Interviewer: On this TonB C-terminal domain-containing protein, a binder must cover greasy side chains while satisfying the polar groups among them. Our binder is a nanobody, numbered sequentially along its chain.

Target: MVKPPYPPMSKRLQEAGTAIVQLLIDERGAIESAHVVRSSGYRRLDDAARDAVLASTCTPHIVDGTVKRATAAVPFTFGFTN

Starting nanobody: QVQLQESGGGLVQPGGSLRLSCAASGSLGYSVDMGWYRQTPGNQRELVATIDYFGRTDYADSLKGRFTISRENAENTVYLQMNSLKPEDTAIYYCKYRELDGNFSFRDYWGQGTQVTVSS

Here is the predicted structure of the unmutated complex.
Amino acid sequence: MVKPPYPPMSKRLQEAGTAIVQLLIDERGAIESAHVVRSSGYRRLDDAARDAVLASTCTPHIVDGTVKRATAAVPFTFGFTN
Amino acid sequence: QVQLQESGGGLVQPGGSLRLSCAASGSLGYSVDMGWYRQTPGNQRELVATIDYFGRTDYADSLKGRFTISRENAENTVYLQMNSLKPEDTAIYYCKYRELDGNFSFRDYWGQGTQVTVSS
Repeated sequence: MVKPPYPPMSKRLQEAGTAIVQLLIDERGAIESAHVVRSSGYRRLDDAARDAVLASTCTPHIVDGTVKRATAAVPFTFGFTN
Repeated sequence: QVQLQESGGGLVQPGGSLRLSCAASGSLGYSVDMGWYRQTPGNQRELVATIDYFGRTDYADSLKGRFTISRENAENTVYLQMNSLKPEDTAIYYCKYRELDGNFSFRDYWGQGTQVTVSS
């Protein structure tokens, strides 16, 4: 998974929070779409999280010999833990 | 490791109702869906119902209207309400939990199964 970089402006402004991104995974494991279903409180952080999801790939999931589509919710926490 | 704890099975007369529950615990990844499958001896497991994290459901066509799946995300628990039970619903019912791990790889986990017996 591609980890979202902490946006430099967000670091400067001390923006922090958790975004939850819903993603749709196709039969090949590619991320077909992503959208923020719970905002971190800052659009810049939300955009970084969504962009990281879209740049990622999943492994294909084989169920009963067939690859399947899937959805998931992934939290991204931006904070100052040093 | 994920543990699934199933409950709610048993013996019931035709026309009766049962509610199955399944709670996932342990080192959980990112939840994809939860669901129920059933199996009779000598046959493959067949889908009963699934529900994703966002509440979207899928039911086997023959079971629509009698069974209702629901989910409590705060407790990672899925429920199956089974109404108007028939002898052909007799089976072992298995909880299934599907997740993505930290590498975005899918993992499936199965419960131990709970027996549902519908007999006159």

Designer: All structures and binding outcomes here are computed, not measured. Initially, the binder's CDR1 and CDR2 lie against the target's strands, while CDR3 reaches the loop around target C58 and H61.

Interviewer: In which direction do the binder replacements Y30→F, F104→I and D108→N together push binding?

Designer: Sharply downward, by prediction. Y30 in CDR1 originally rests on target V74 and P75. In CDR3, F104 covers target M1, L23, C58 and V74, while D108 has no stable partner. The variant yields no reliable pose, and no single replacement can be blamed.

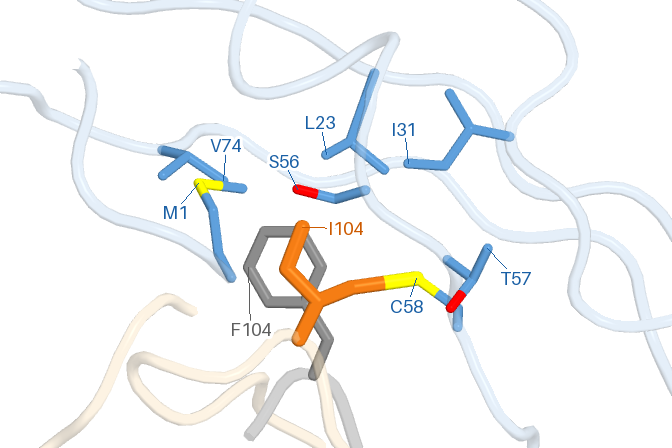
F104→I near target M1, L23 and C58, with the old side chain gray, the new one orange and target residues blue. These views use one predicted model apiece and draw its polar contacts as dashes; the text goes by what most predictions agree on, which may be fewer bonds.

Interviewer: Would R98→K, F104→W and F106→W, all in CDR3, mature affinity?

Designer: No, predicted affinity erodes. R98 starts against target H61, and F106 against target I25, P60, H61 and A70. Two tryptophans might crowd the site, but the variant's placement is too uncertain to tell.

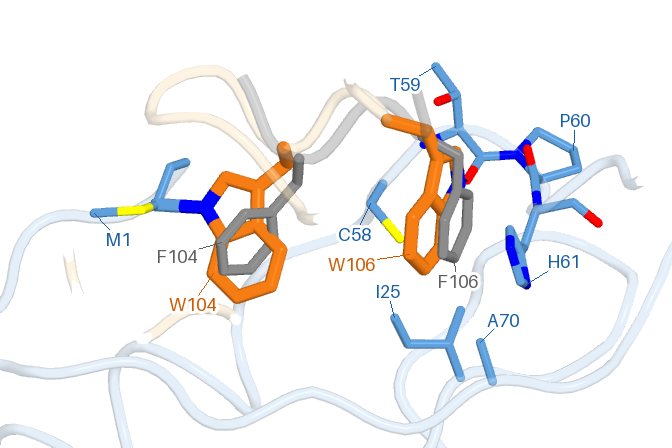
F104→W and F106→W near target M1, I25 and H61.

Interviewer: Should R98→K alone be avoided?

Designer: No, it boosts predicted binding and becomes the current lead. Lysine keeps the positive charge and the contact with target H61, adding a hydrogen bond that its compact tip may make easier here. Binder S31 also gains a backbone hydrogen bond with target A73.

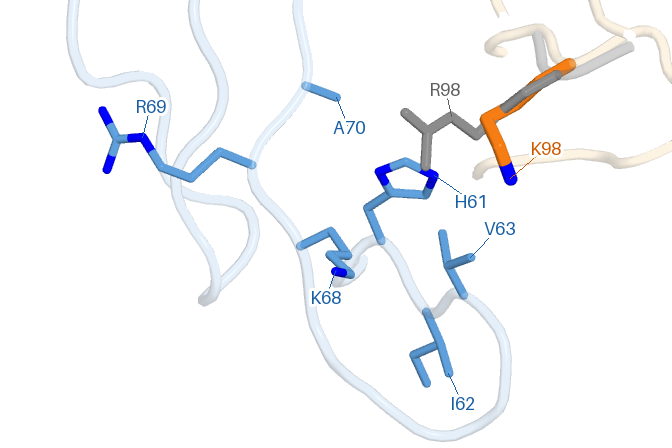
R98→K near target H61, I62 and V63.

Interviewer: Is F106→D expected to increase affinity?

Designer: No, a large decrease is expected, with no dependable pose. A small, charged carboxylate is probably a poor substitute for a ring nestled against nonpolar target I25 and P60.

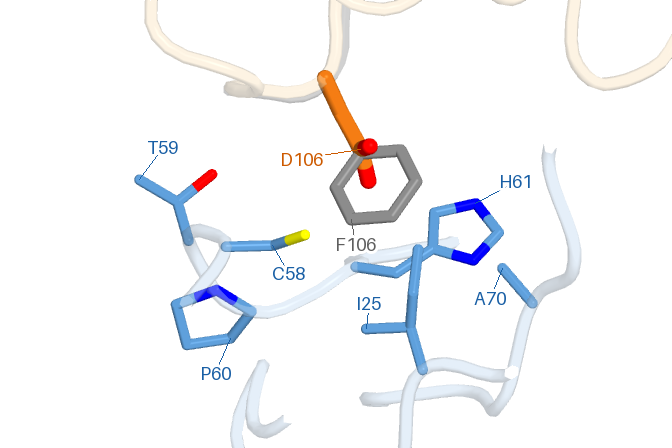
F106→D, laid onto the earlier pose, near target I25, P60 and H61.

Interviewer: Does K98→Q disrupt association?

Designer: No, predicted association is about the same, so lysine stays. Glutamine also touches and hydrogen-bonds to target H61, suggesting that charge is dispensable here. Binder S31 loses its backbone bond and F104 leaves target L23, at little apparent cost.

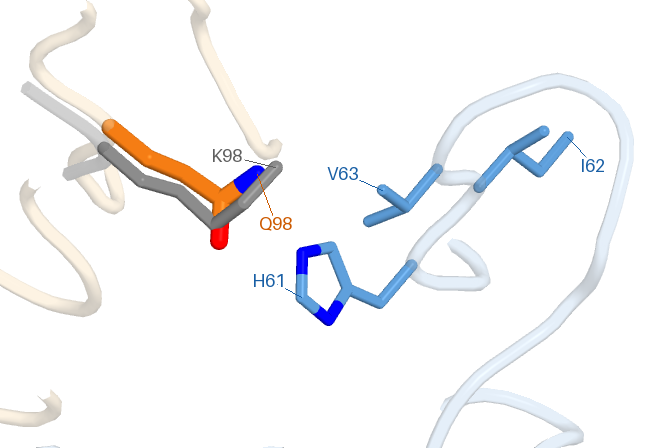
K98→Q near target H61, I62 and V63.

Interviewer: Would K98→S with F106→G hurt the binder's grip?

Designer: Yes, the modelled grip weakens greatly, and no trustworthy pose emerges. Serine may be too short to reach target H61, and glycine leaves no side chain to cover target I25. Their separate costs are unknown.

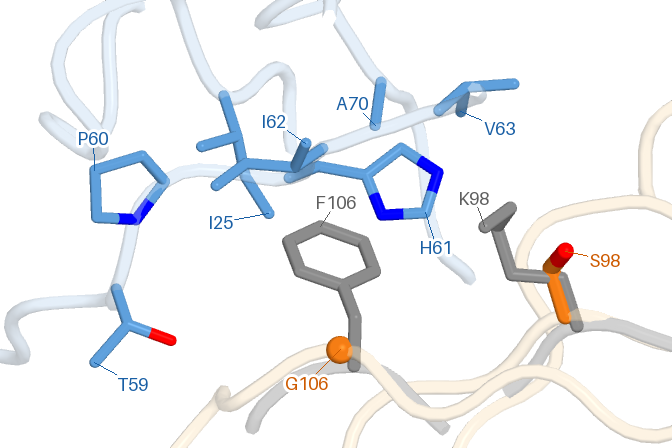
F106→G and K98→S near target I25, P60 and H61.

Interviewer: Which way does F104→L push binding?

Designer: Upward in the prediction, making this the current lead. Leucine gives up target L23, S56 and V74 but keeps M1, T57 and C58. The backbone hydrogen bond with target T59 is joined by another, and binder Y53 reaches target I20. A smaller greasy side chain may let the loop settle better.

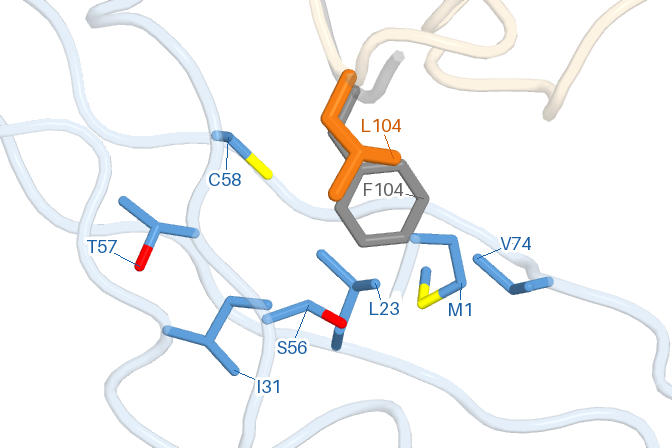
F104→L near target M1, T57 and C58.

Interviewer: Is F106→I an affinity-maturing change?

Designer: No, predicted affinity falls steeply, and the model finds no convincing pose. Isoleucine is still hydrophobic, so the patch by target I25 and H61 seems to need the ring's size or flatness too.

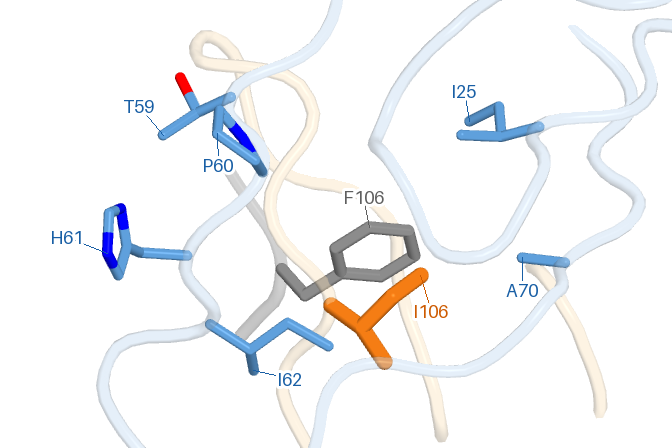
F106→I near target I25, P60 and H61.

Interviewer: Should Y30→L with S31→Y, in CDR1, be avoided?

Designer: Yes, computed binding drops heavily. Leucine keeps target V74 but loses P75. The new tyrosine only grazes the target strand, without serine's backbone bond to A73, and binder L100 leaves target C58. Either replacement could be responsible.

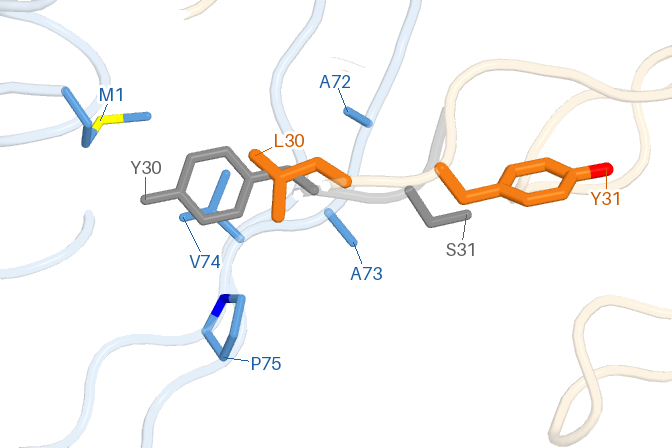
Y30→L and S31→Y near target A73, V74 and P75.

Interviewer: Is restoring arginine, K98→R, expected to raise affinity?

Designer: No, a large decrease is expected. Arginine touches target H61 without lysine's hydrogen bond. Binder S31, Y53 and L100 also lose contacts, suggesting that the bulkier tip unsettles this arrangement.

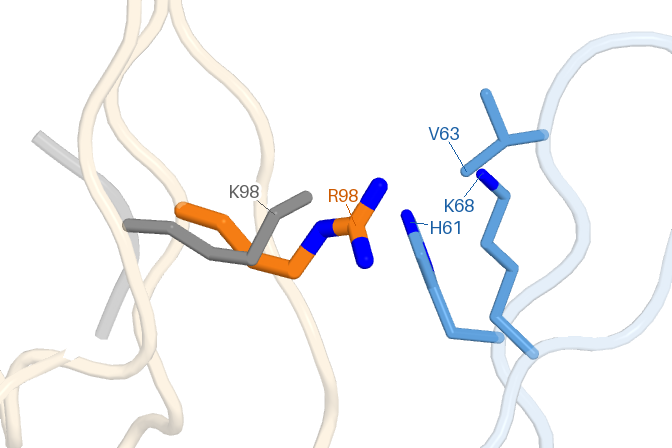
K98→R near target H61, V63 and K68.

Interviewer: Do F54→H in CDR2 and G102→S in CDR3 disrupt association?

Designer: Yes, severely, by prediction, and the binder shifts. F54 lay against target Q22, V37, A72 and A73, whereas histidine hydrogen-bonds to Q22 and touches T71. Position 102 goes from brushing target M1 to a backbone bond with V2. Binder D33 and D58 gain polar partners, apparently too little to offset lost contacts at Y30, S31 and Y53.

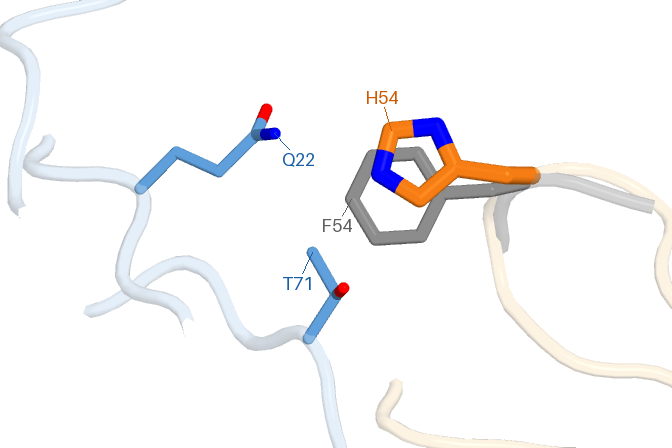
F54→H near target Q22 and T71, with the old binder laid onto the new pose.

Interviewer: Would G102→S alone hurt the grip?

Designer: No, predicted binding holds about steady, and the current lead stays. Serine, like glycine, only skims target M1. That implicates histidine, alone or together with serine, in the previous step's loss.

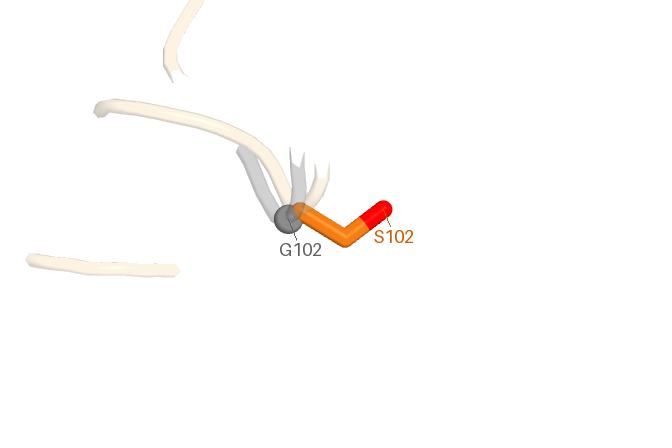
G102→S, with no target residue close enough to draw.

Interviewer: Where does K98→R with G102→S send binding?

Designer: Downward in the model. Serine gains a backbone bond with target M1, but arginine again lacks the hydrogen bond to target H61, and binder S31 and Y53 lose contacts. The drop is milder than with arginine alone, so serine may cushion it.

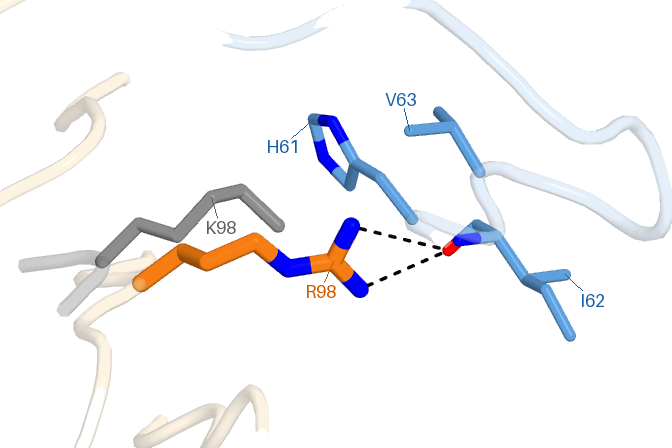
K98→R near target H61, I62 and V63.

Interviewer: Would F54→H, K98→R and G102→S together mature affinity?

Designer: Yes, predicted affinity improves, and all three enter the current lead. The binder shifts, with H54 hydrogen-bonding to target T71 and S102 lightly touching the region around target F76. Arginine now hydrogen-bonds to both target H61 and the backbone of I62. With serine present, histidine and arginine each lose without the other, so they seem to support the new pose jointly.

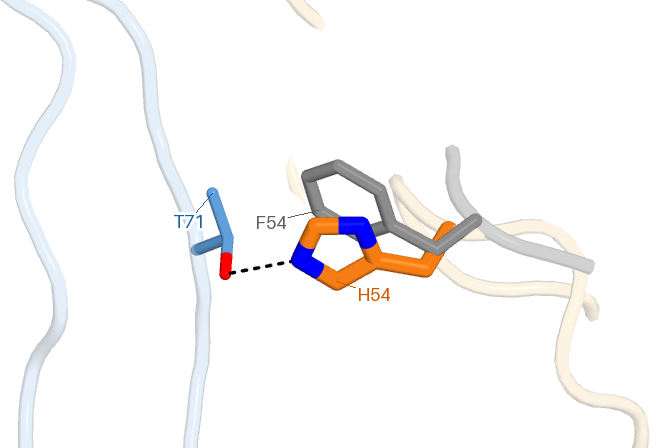
F54→H near target T71, with the old binder laid onto the new pose.

Interviewer: Should F106→Y be avoided?

Designer: Yes, predicted binding drops. Tyrosine keeps target C58, P60 and H61 and hydrogen-bonds to the backbone of T59, but leaves I25. Binder Y53 also loses its bond to target Q22, while H54 gains one. The hydroxyl may draw the ring away from its greasy seat.

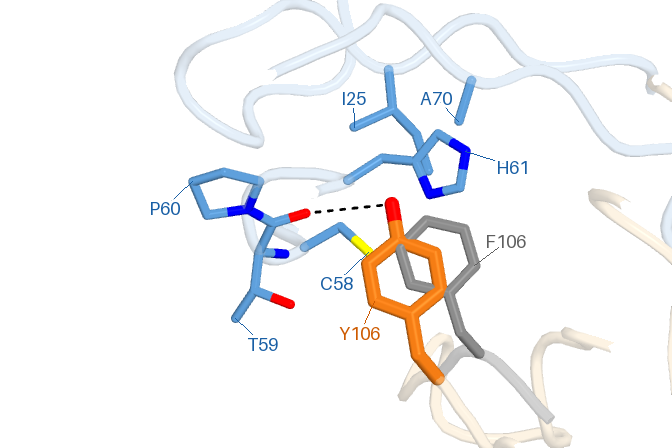
F106→Y near target I25, T59 and H61.

Interviewer: Are Y30→G and N103→T expected to increase affinity?

Designer: Yes, an increase is expected, and both are kept. Y30 had come to rest on target I20 and A73, and N103 in CDR3 on target M1, but their successors make only glancing contact. Binder L100 gains target I25 while F106 loses P60. Shedding bulk may help CDR3 settle, though the contacts don't clearly explain the gain or credit either replacement.

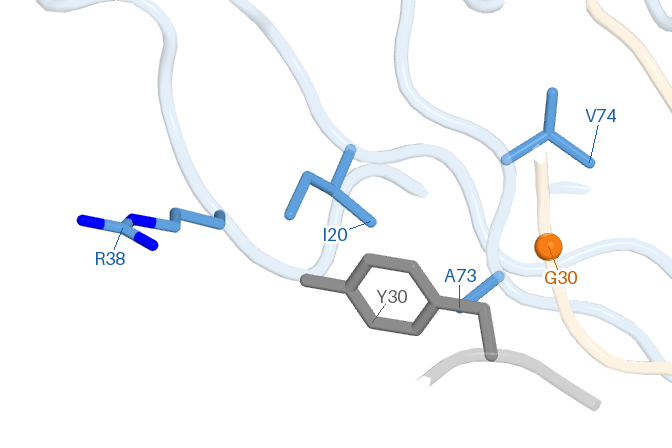
Y30→G near target I20, A73 and V74.

Interviewer: Which design is best overall?

Designer: That one, with far better predicted binding than the start and a confidently modelled interface. It carries Y30→G, F54→H, G102→S, N103→T and F104→L, with arginine back at 98.

Final nanobody: QVQLQESGGGLVQPGGSLRLSCAASGSLGGSVDMGWYRQTPGNQRELVATIDYHGRTDYADSLKGRFTISRENAENTVYLQMNSLKPEDTAIYYCKYRELDSTLSFRDYWGQGTQVTVSS

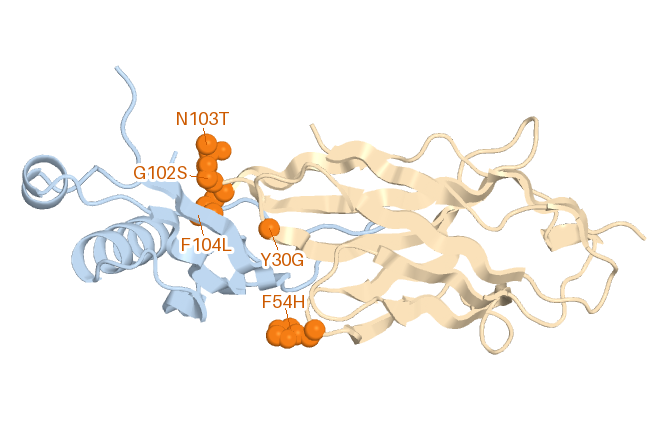
The final complex, with the target pale blue, the binder pale orange and side chains that differ from the start as orange spheres.

Interviewer: So what does this target want from a binder?

Designer: The predictions favor a greasy CDR3 center, with F106 on target I25, C58 and H61, and L100 on target L23, I25, A72 and V74. Leucine outperforms phenylalanine at 104, although it has no steady contact in the final pose.

They also favor a long hydrogen-bonding side chain at 98, facing target H61. Lysine or glutamine suits the earlier pose, while arginine suits the shifted one, accompanied by S102 and by H54 bonding to target T71. Binder Y53 and D33 hydrogen-bond to target Q22 and H61 respectively, and D58 forms a salt bridge with target K68, though no step tests those three.

Avoid aspartate, isoleucine or tyrosine at 106, and avoid introducing H54 or R98 without the other. In these models, an extra hydrogen bond is no guarantee of a gain, and a replacement's value depends on the pose its partners allow.